The starting design was a 69-residue helical minibinder that lay with its second and third helices against the target, a DNA-binding response regulator from Enterococcus.

Target sequence: MKRVVIIDDEKMIVEGLNFFLKERFPNDLSIVKTYLQSEEALIELKKISFDILITDICMLNMTGLELIKEIQKQKEFEAIVVSAYHNFDYAKESIDLGVRTYLTKPIDFEKLSTVIEKIIDESPKHGIEQREQFSKVTNQLIAVIQEDYVSDLYLNGLAEKLHYNAAYLGQLFQKEVGEPFNLYLLNYRIEKAKELLHQTEWSVDEISHAVGFQTPTYFIRMFKNHIGLTPLKYRKTL

Starting binder sequence: NEEDEETIREFKELLKKAKSKSEFLKLFIEIFSFLQELQKNGSSEEIYEKVMALTYQAIEKAKEFKENQ

This is the structural model for those sequences.
């Protein structure tokens, strides 16, 4: 469930957005705080956890973009900004800050919904294995491996789900991680097999399937190539 | 202005005729969009408050229904 903060100096705008988002995303969003003033928001948002910030740009004393810039020093979150008018300089600064989208009033609720749906679909969970030096999508791929390595994972299928070109994702992963996606997945499965060989009396066949190999013969070959011993010999050294 | 007052009258009549949650949600979206245009264009306070009241009315009417209504 994604945690949402709404900021606008007009109370009815905040309440209308709150109502809309609760009706449209009753099971996927939680509106955790709303603010009418950016200064109050700045102080409190440094202390609370949230995933999505929806803020008006033109507010008294501190713009929504200045607010985002200050909070980004300490936290990662998705930002959606709203403005009464198109402004080239605001749009450019929004891009430079990595704002997810820039909307004009009256808010196009279909466009807002589409952006929020993408955010909901992209990142189910943070924080266990995310690497700060990696791009967001590379960390998403690593998280999928860590959570789902037993399943048939194909980079092409993951690229379609994430709305990326598969060749681009493959090149990006190898550049940032230092090895191809399929080799990383293979090595991850082998390390999990080592744990099962140590902790269980399961057969090699059972372990091969438990870590996501379709055939024990291929598992044995890959295990030996990675570890230097067959699974059975490795178990005997424990 | 007169165009804004006529729009308000039309929304009032639509709110009286609506009978389903879906109808009230559609009216909410339209009325709330009108409210945002008034804020943007600097309408009189009187007109803005009337439309704000209609926005609240649409919200409250939609909330009176349970799912499956």
């Amino acid at each position: 469930m994604k945690r949402v903060v709404i900021i606008d100096d007009e109370k009815m705008i905040v309440e209308g957005l709150n109502f809309f988002l609760k009706e449209r995303f009753p099971n996927d969003l939680s509106i955790v705080k709303t603010y009418l003033q950016s200064e109050e928001a700045l102080i409190e948002l440094k202390k609370i956890s949230f995933d999505i910030l929806i803020t008006d740009i033109c507010m008294l004393n501190m713009t929504g973009l200045e607010l985002i810039k200050e909070i980004q020093k300490q936290k990662e979150f998705e930002a959606i900004v709203v403005s009464a008018y198109h402004n080239f300089d605001y749009a450019k600064e929004s891009i430079d800050l990595g704002v997810r989208t820039y909307l004009t009033k009256p808010i196009d609720f279909e466009k807002l919904s589409t952006v929020i749906e993408k955010i909901i679909d992209e990142s189910p969970k943070h924080g266990i294995e995310q690497r700060e030096q990696f791009s967001k999508v590379t960390n998403q791929l690593i998280a999928v491996i860590q959570e789902d390595y037993v399943s048939d994972l194909y980079l092409n299928g993951l690229a379609e789900k994430l709305h990326y070109n598969a060749a681009y994702l493959g090149q990006l992963f190898q550049k940032e991680v230092g090895e191809p996606f399929n080799l990383y997945l293979l090595n991850y499965r082998i390390e999990k097999a080592k744990e099962l060989l140590h902790q269980t009396e399961w057969s090699v066949d059972e372990i091969s399937h438990a870590v996501g190999f379709q055939t024990p013969t291929y598992f044995i070959r890959m295990f030996k190539n990675h570890i230097g011993l067959t699974p059975l010999k490795y178990r005997k050294t424990l | 202005n007169e165009e804004d007052e006529e729009t308000i009258r039309e929304f009032k009549e639509l709110l009286k005729k609506a009978k389903s949650k879906s109808e009230f949600l559609k009216l909410f979206i339209e009325i709330f969009s009108f409210l945002q245009e008034l804020q943007k264009n600097g309408s009189s306070e009187e007109i803005y408050e009337k439309v704000m009241a209609l926005t609240y009315q649409a919200i409250e009417k939609a909330k009176e229904f349970k799912e499956n209504q």

All structures and binding changes described here were predicted by computation, not observed in experiments.

On binder helix 2, L25, F28, I29, F32 and L35 covered a largely hydrophobic patch formed by the target's M12, I13, G16, F19 and F109. The binder's Q36, Q39 and K40 hydrogen-bonded to target loops, and its K21 formed a salt bridge with target E23. Helix 3 rested on target M12 and F19, with its Y48 and Y56 hydrogen-bonded to target E10 and E15, respectively. Each round made replacements in the best design so far, called the template.

Round 1 examined M52A, which enhanced predicted binding. The binder's methionine had pressed against target M12, whereas alanine only grazed it. Elsewhere, binder I29 gained target F20 and binder Q36 lost target I13. The smaller side chain may have eased crowding, and this variant became the template.

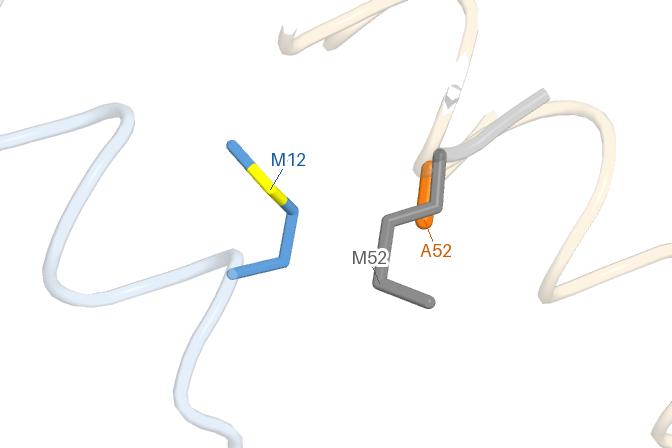
M52A is shown beside target M12, with the old side chain gray, the new one orange and the target residue blue. Here and below, any dashes link polar atoms that lie close in one sampled model; a bond that most other predictions lack is treated as absent in the text.

In round 2, L25I+F32L+S33A+A62N appeared severely detrimental to modelled binding. No reliable bound arrangement emerged. In the template, F32 had covered target I13, G16 and F109, so losing its ring was a plausible cause, though the replacements could not be judged separately.

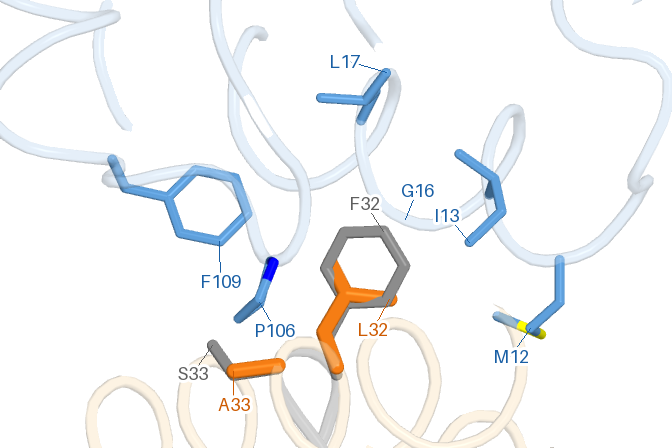
F32L and S33A are overlaid on the template's pose near target I13, G16, P106 and F109.

With F28G+L35M+Y56H+E67K in round 3, affinity was expected to decrease. Binder F28 had spanned target G16, F19 and F20, but glycine scarcely reached F20, and H56 lacked the tyrosine's hydrogen bond to target E15. New contacts, including binder M35 with target I13, apparently did not compensate.

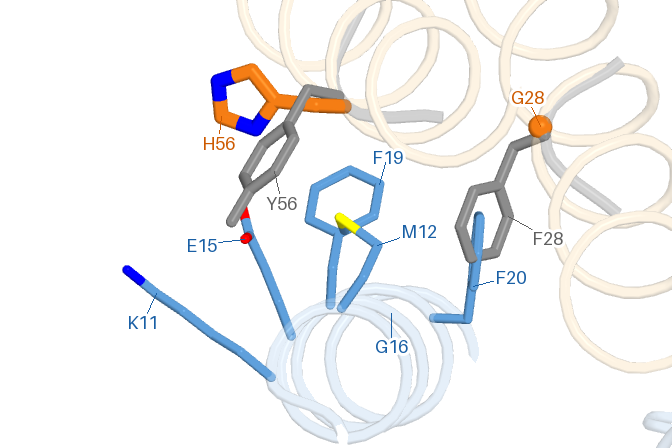
F28G and Y56H are shown with target M12, E15, G16, F19 and F20.

In round 4, the computed grip of the E2S variant neither tightened nor loosened. Neither side chain at this helix 1 position made lasting contact with the target, and the template kept E2.

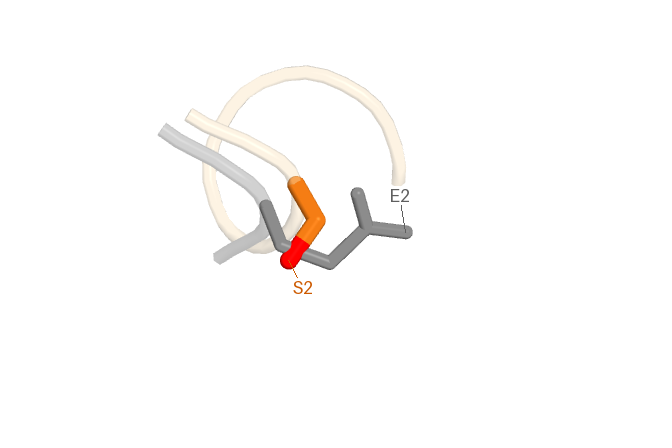
E2S is shown with no target residue near enough to draw.

Round 5 tested Y48L, and the prediction was a large loss relative to the template. Leucine had no hydroxyl to hydrogen-bond with target E10. Binder Q39 switched its hydrogen bond from target K105 to E10, and binder I29 lost target F20. The tyrosine may have helped seat this polar edge of the interface.

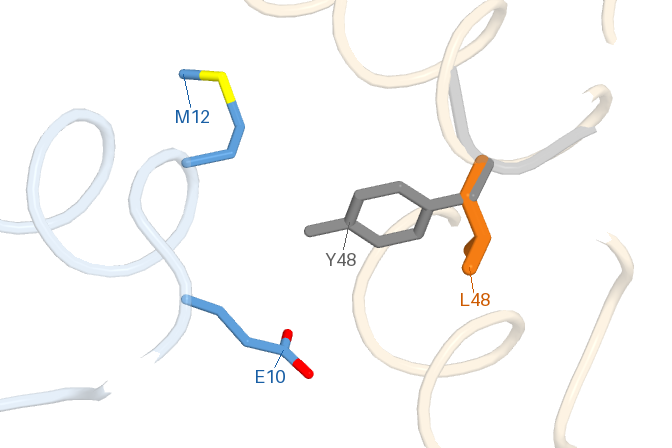
Y48L is shown with target E10 and M12.

Round 6 examined L35A+Y56A+I59L+E67L, which greatly diminished predicted binding. The variant could not be placed convincingly on the target. Binder L35 and Y56 had both leaned on target M12, and shortening them together perhaps left it poorly covered, although I59, against target F19, changed too.

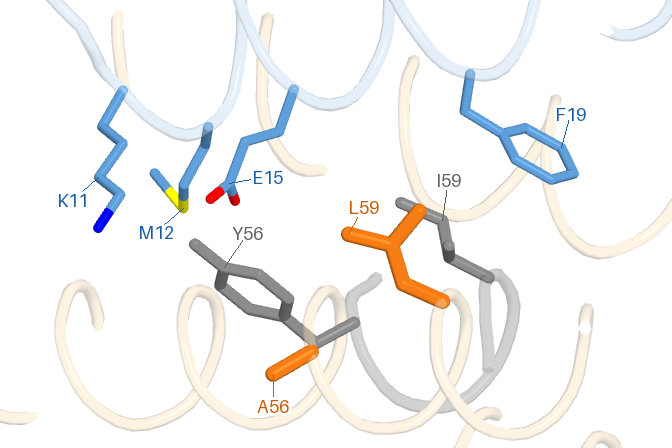
I59L and Y56A are shown with target M12, E15 and F19.

In round 7, Q39W appeared highly detrimental to computed binding. Tryptophan still touched target E10 but lost the glutamine's hydrogen bond to target K105, while binder I29 parted from target F20. The large ring was probably a poor fit among these charged loop residues.

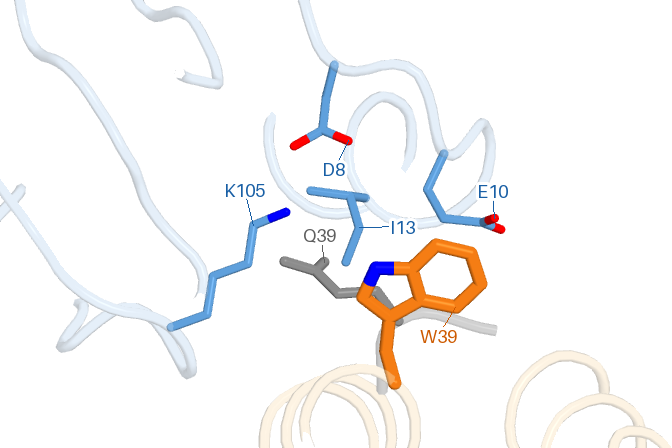
Q39W is shown with target D8, E10, I13 and K105.

With T55W in round 8, affinity was predicted to fall sharply. Threonine on helix 3 had touched only target M12, while tryptophan also reached E15 and G16. However, the binder's Y48 lost target E10, its Q39 traded target K105 for E10, and its K40 stopped resting against target A84. The added bulk seemed to buy local contact by disturbing the fit elsewhere.

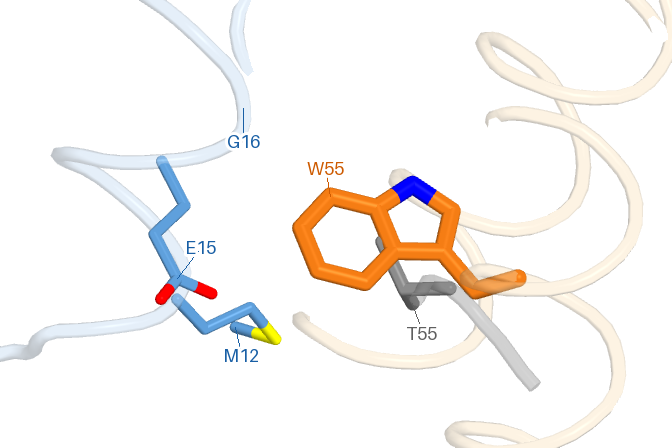
T55W is shown with target M12, E15 and G16.

In round 9, the modelled grip of the L25E+F32L+Q39L+A52S variant loosened drastically. There was no dependable complex to inspect. Placing a carboxylate where binder L25 had met target F19 and the acidic E23 could have been costly, as could removing the binder's F32 ring, but neither was tested alone.

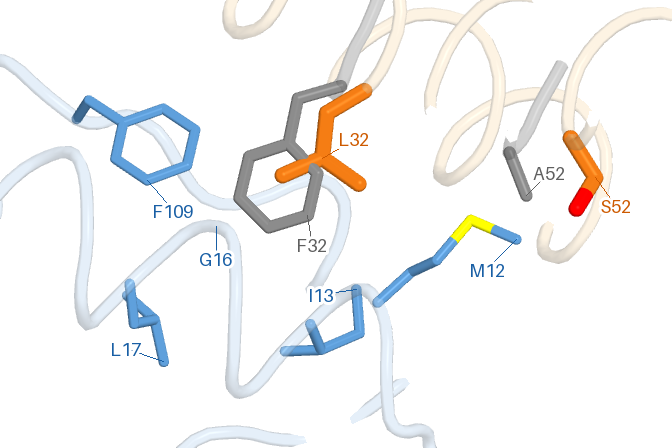
F32L and A52S are shown with target M12, I13, G16 and F109.

Round 10 tested L25F+Y48R, and the result was a predicted loss against the template. Binder F25 added target F20 to the leucine's contacts, but R48 made no stable contact, despite a charge complementary to target E10. Binder Q39 also lost its bond to target K105. The resemblance to Y48L suggested that removing the tyrosine was the costly part.

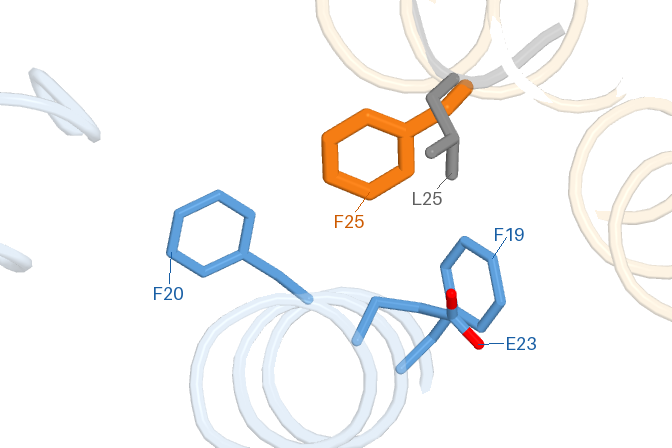
L25F is shown with target F19, F20 and E23.

Round 11 examined S33K+Y56K, which enhanced modelled binding. On helix 2, K33 settled against target P106, which serine had only brushed. On helix 3, K56 kept target M12 but gave up the tyrosine's contacts with target E15. Lysine's long hydrocarbon stem can supply packing, and its charge may have suited the nearby target glutamates, though neither lysine formed a salt bridge. Both entered the template, their separate contributions unknown.

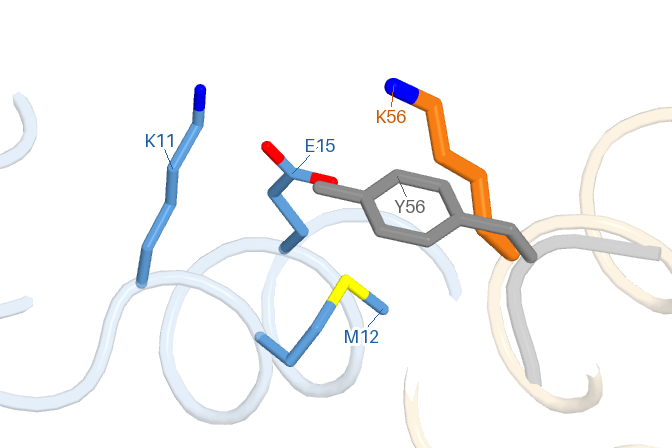
Y56K is shown with target K11, M12 and E15.

In round 12, K21R+Q39M+K40E+A52F appeared strongly detrimental to predicted binding. Binder R21 preserved the salt bridge with target E23, but M39 lost the hydrogen bond to target K105, and E40 lost those to target Y85 and K105. Binder F52 spread over target M12, E15 and F19 as binder K56 left M12. Weaker loop anchoring and renewed crowding were both plausible causes.

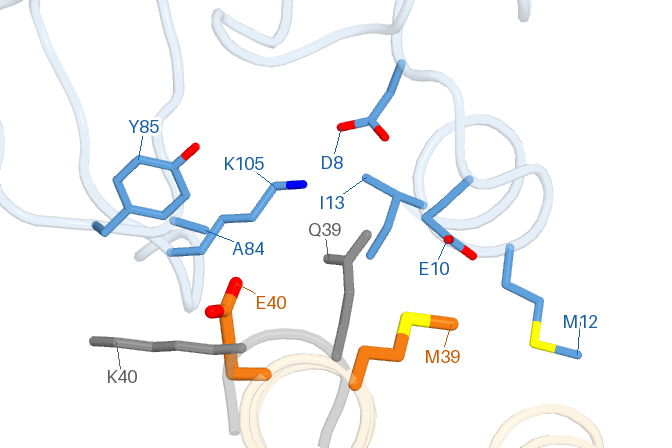
Q39M and K40E are shown with target E10, I13, A84, Y85 and K105.

With F28D+F32M+L35I+A52K in round 13, affinity was expected to drop steeply. No trustworthy binding geometry was found. Both aromatic rings facing target G16 and F109 were gone, and charges had arrived at binder positions 28 and 52, where burial against hydrophobic surface would probably be expensive.

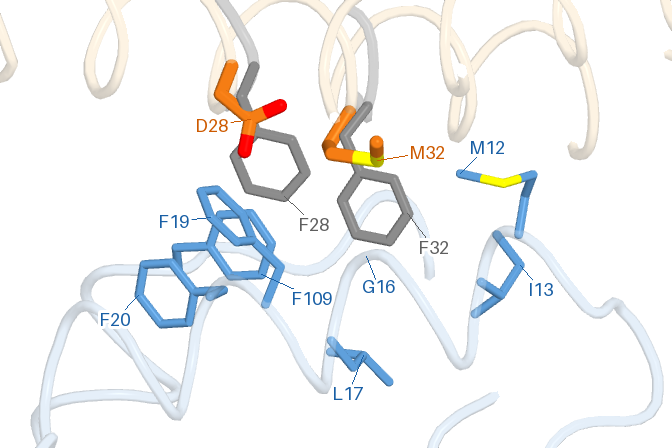
F32M and F28D are overlaid on the template's pose near target I13, G16, F19, F20 and F109.

In round 14, the predicted grip of the T7I variant stayed about the same. Threonine and isoleucine alike sat on helix 1 without engaging the target, so the template was left unchanged.

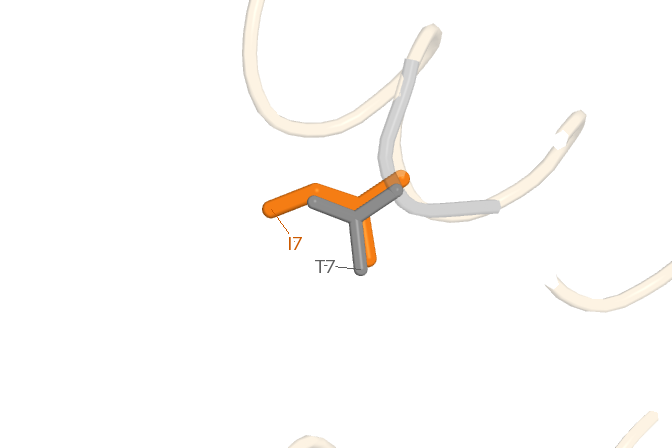
T7I is shown with no target residue close enough to include.

Round 15 tested L25M+Q39S+A62V+K66P, and the computed result was a gain over the template. Binder M25 reached target F20 as well as F19 and E23, while V62 stayed on target F19 and P66, in a loop, made no lasting contact. Binder S39 hydrogen-bonded to target E10 instead of K105, and binder Y48 lost its own bond to E10. The binder's Q36 regained target I13, and its K40 bonded to the backbone of target A84. Fuller hydrophobic coverage and closer loop contact may both have helped, and all the replacements were kept.

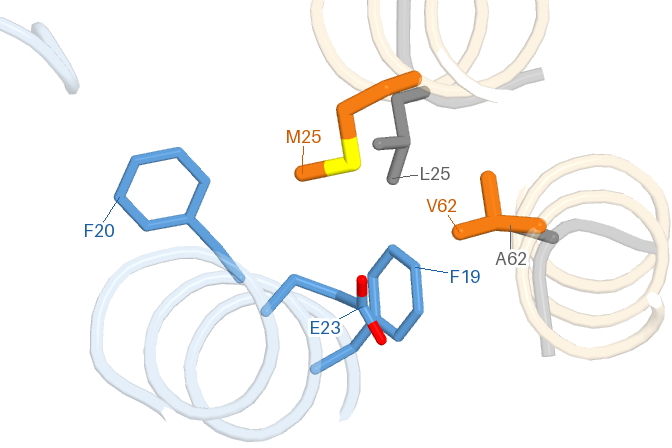
L25M and A62V are shown with target F19, F20 and E23.

That variant was the best overall, carrying L25M+S33K+Q39S+M52A+Y56K+A62V+K66P. It was predicted to bind far better than the starting design, with a confidently modelled interface.

Final binder sequence: NEEDEETIREFKELLKKAKSKSEFMKLFIEIFKFLQELSKNGSSEEIYEKVAALTKQAIEKVKEFPENQ

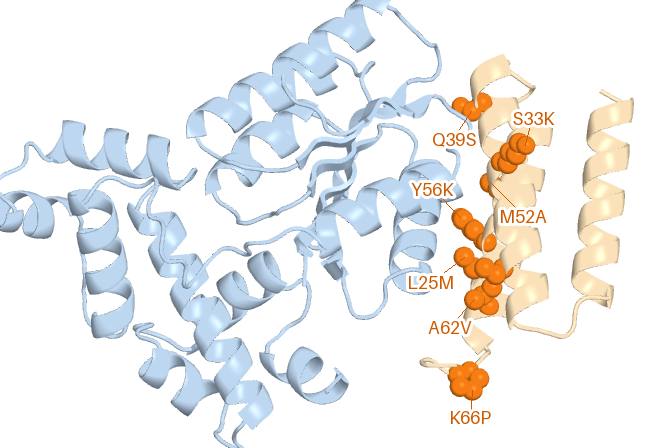
The final complex is shown with the target pale blue, the binder pale orange and the side chains that differ from the start as orange spheres.

The predictions favored a binder with a hydrophobic helix 2 face: aromatic F28 and F32 over target G16 and its neighbors, flanked by M25, I29 and L35. They also favored polar anchors around it, with K21 at target E23, Q36 and K40 at the target's loop backbone, and a modest polar side chain at binder position 39. On helix 3, they favored alanine at 52, the only replacement to help in isolation, aliphatic residues at 59 and 62 against target F19, and tyrosine at 48, whose value its hydrogen bond alone did not explain. Lysines at binder positions 33 and 56 helped as a pair. The predictions argued against tryptophan at binder positions 39 or 55 and, less directly because the replacements came in groups, against removing the central rings, putting acidic residues on the hydrophobic face or reversing the charge of binder K40.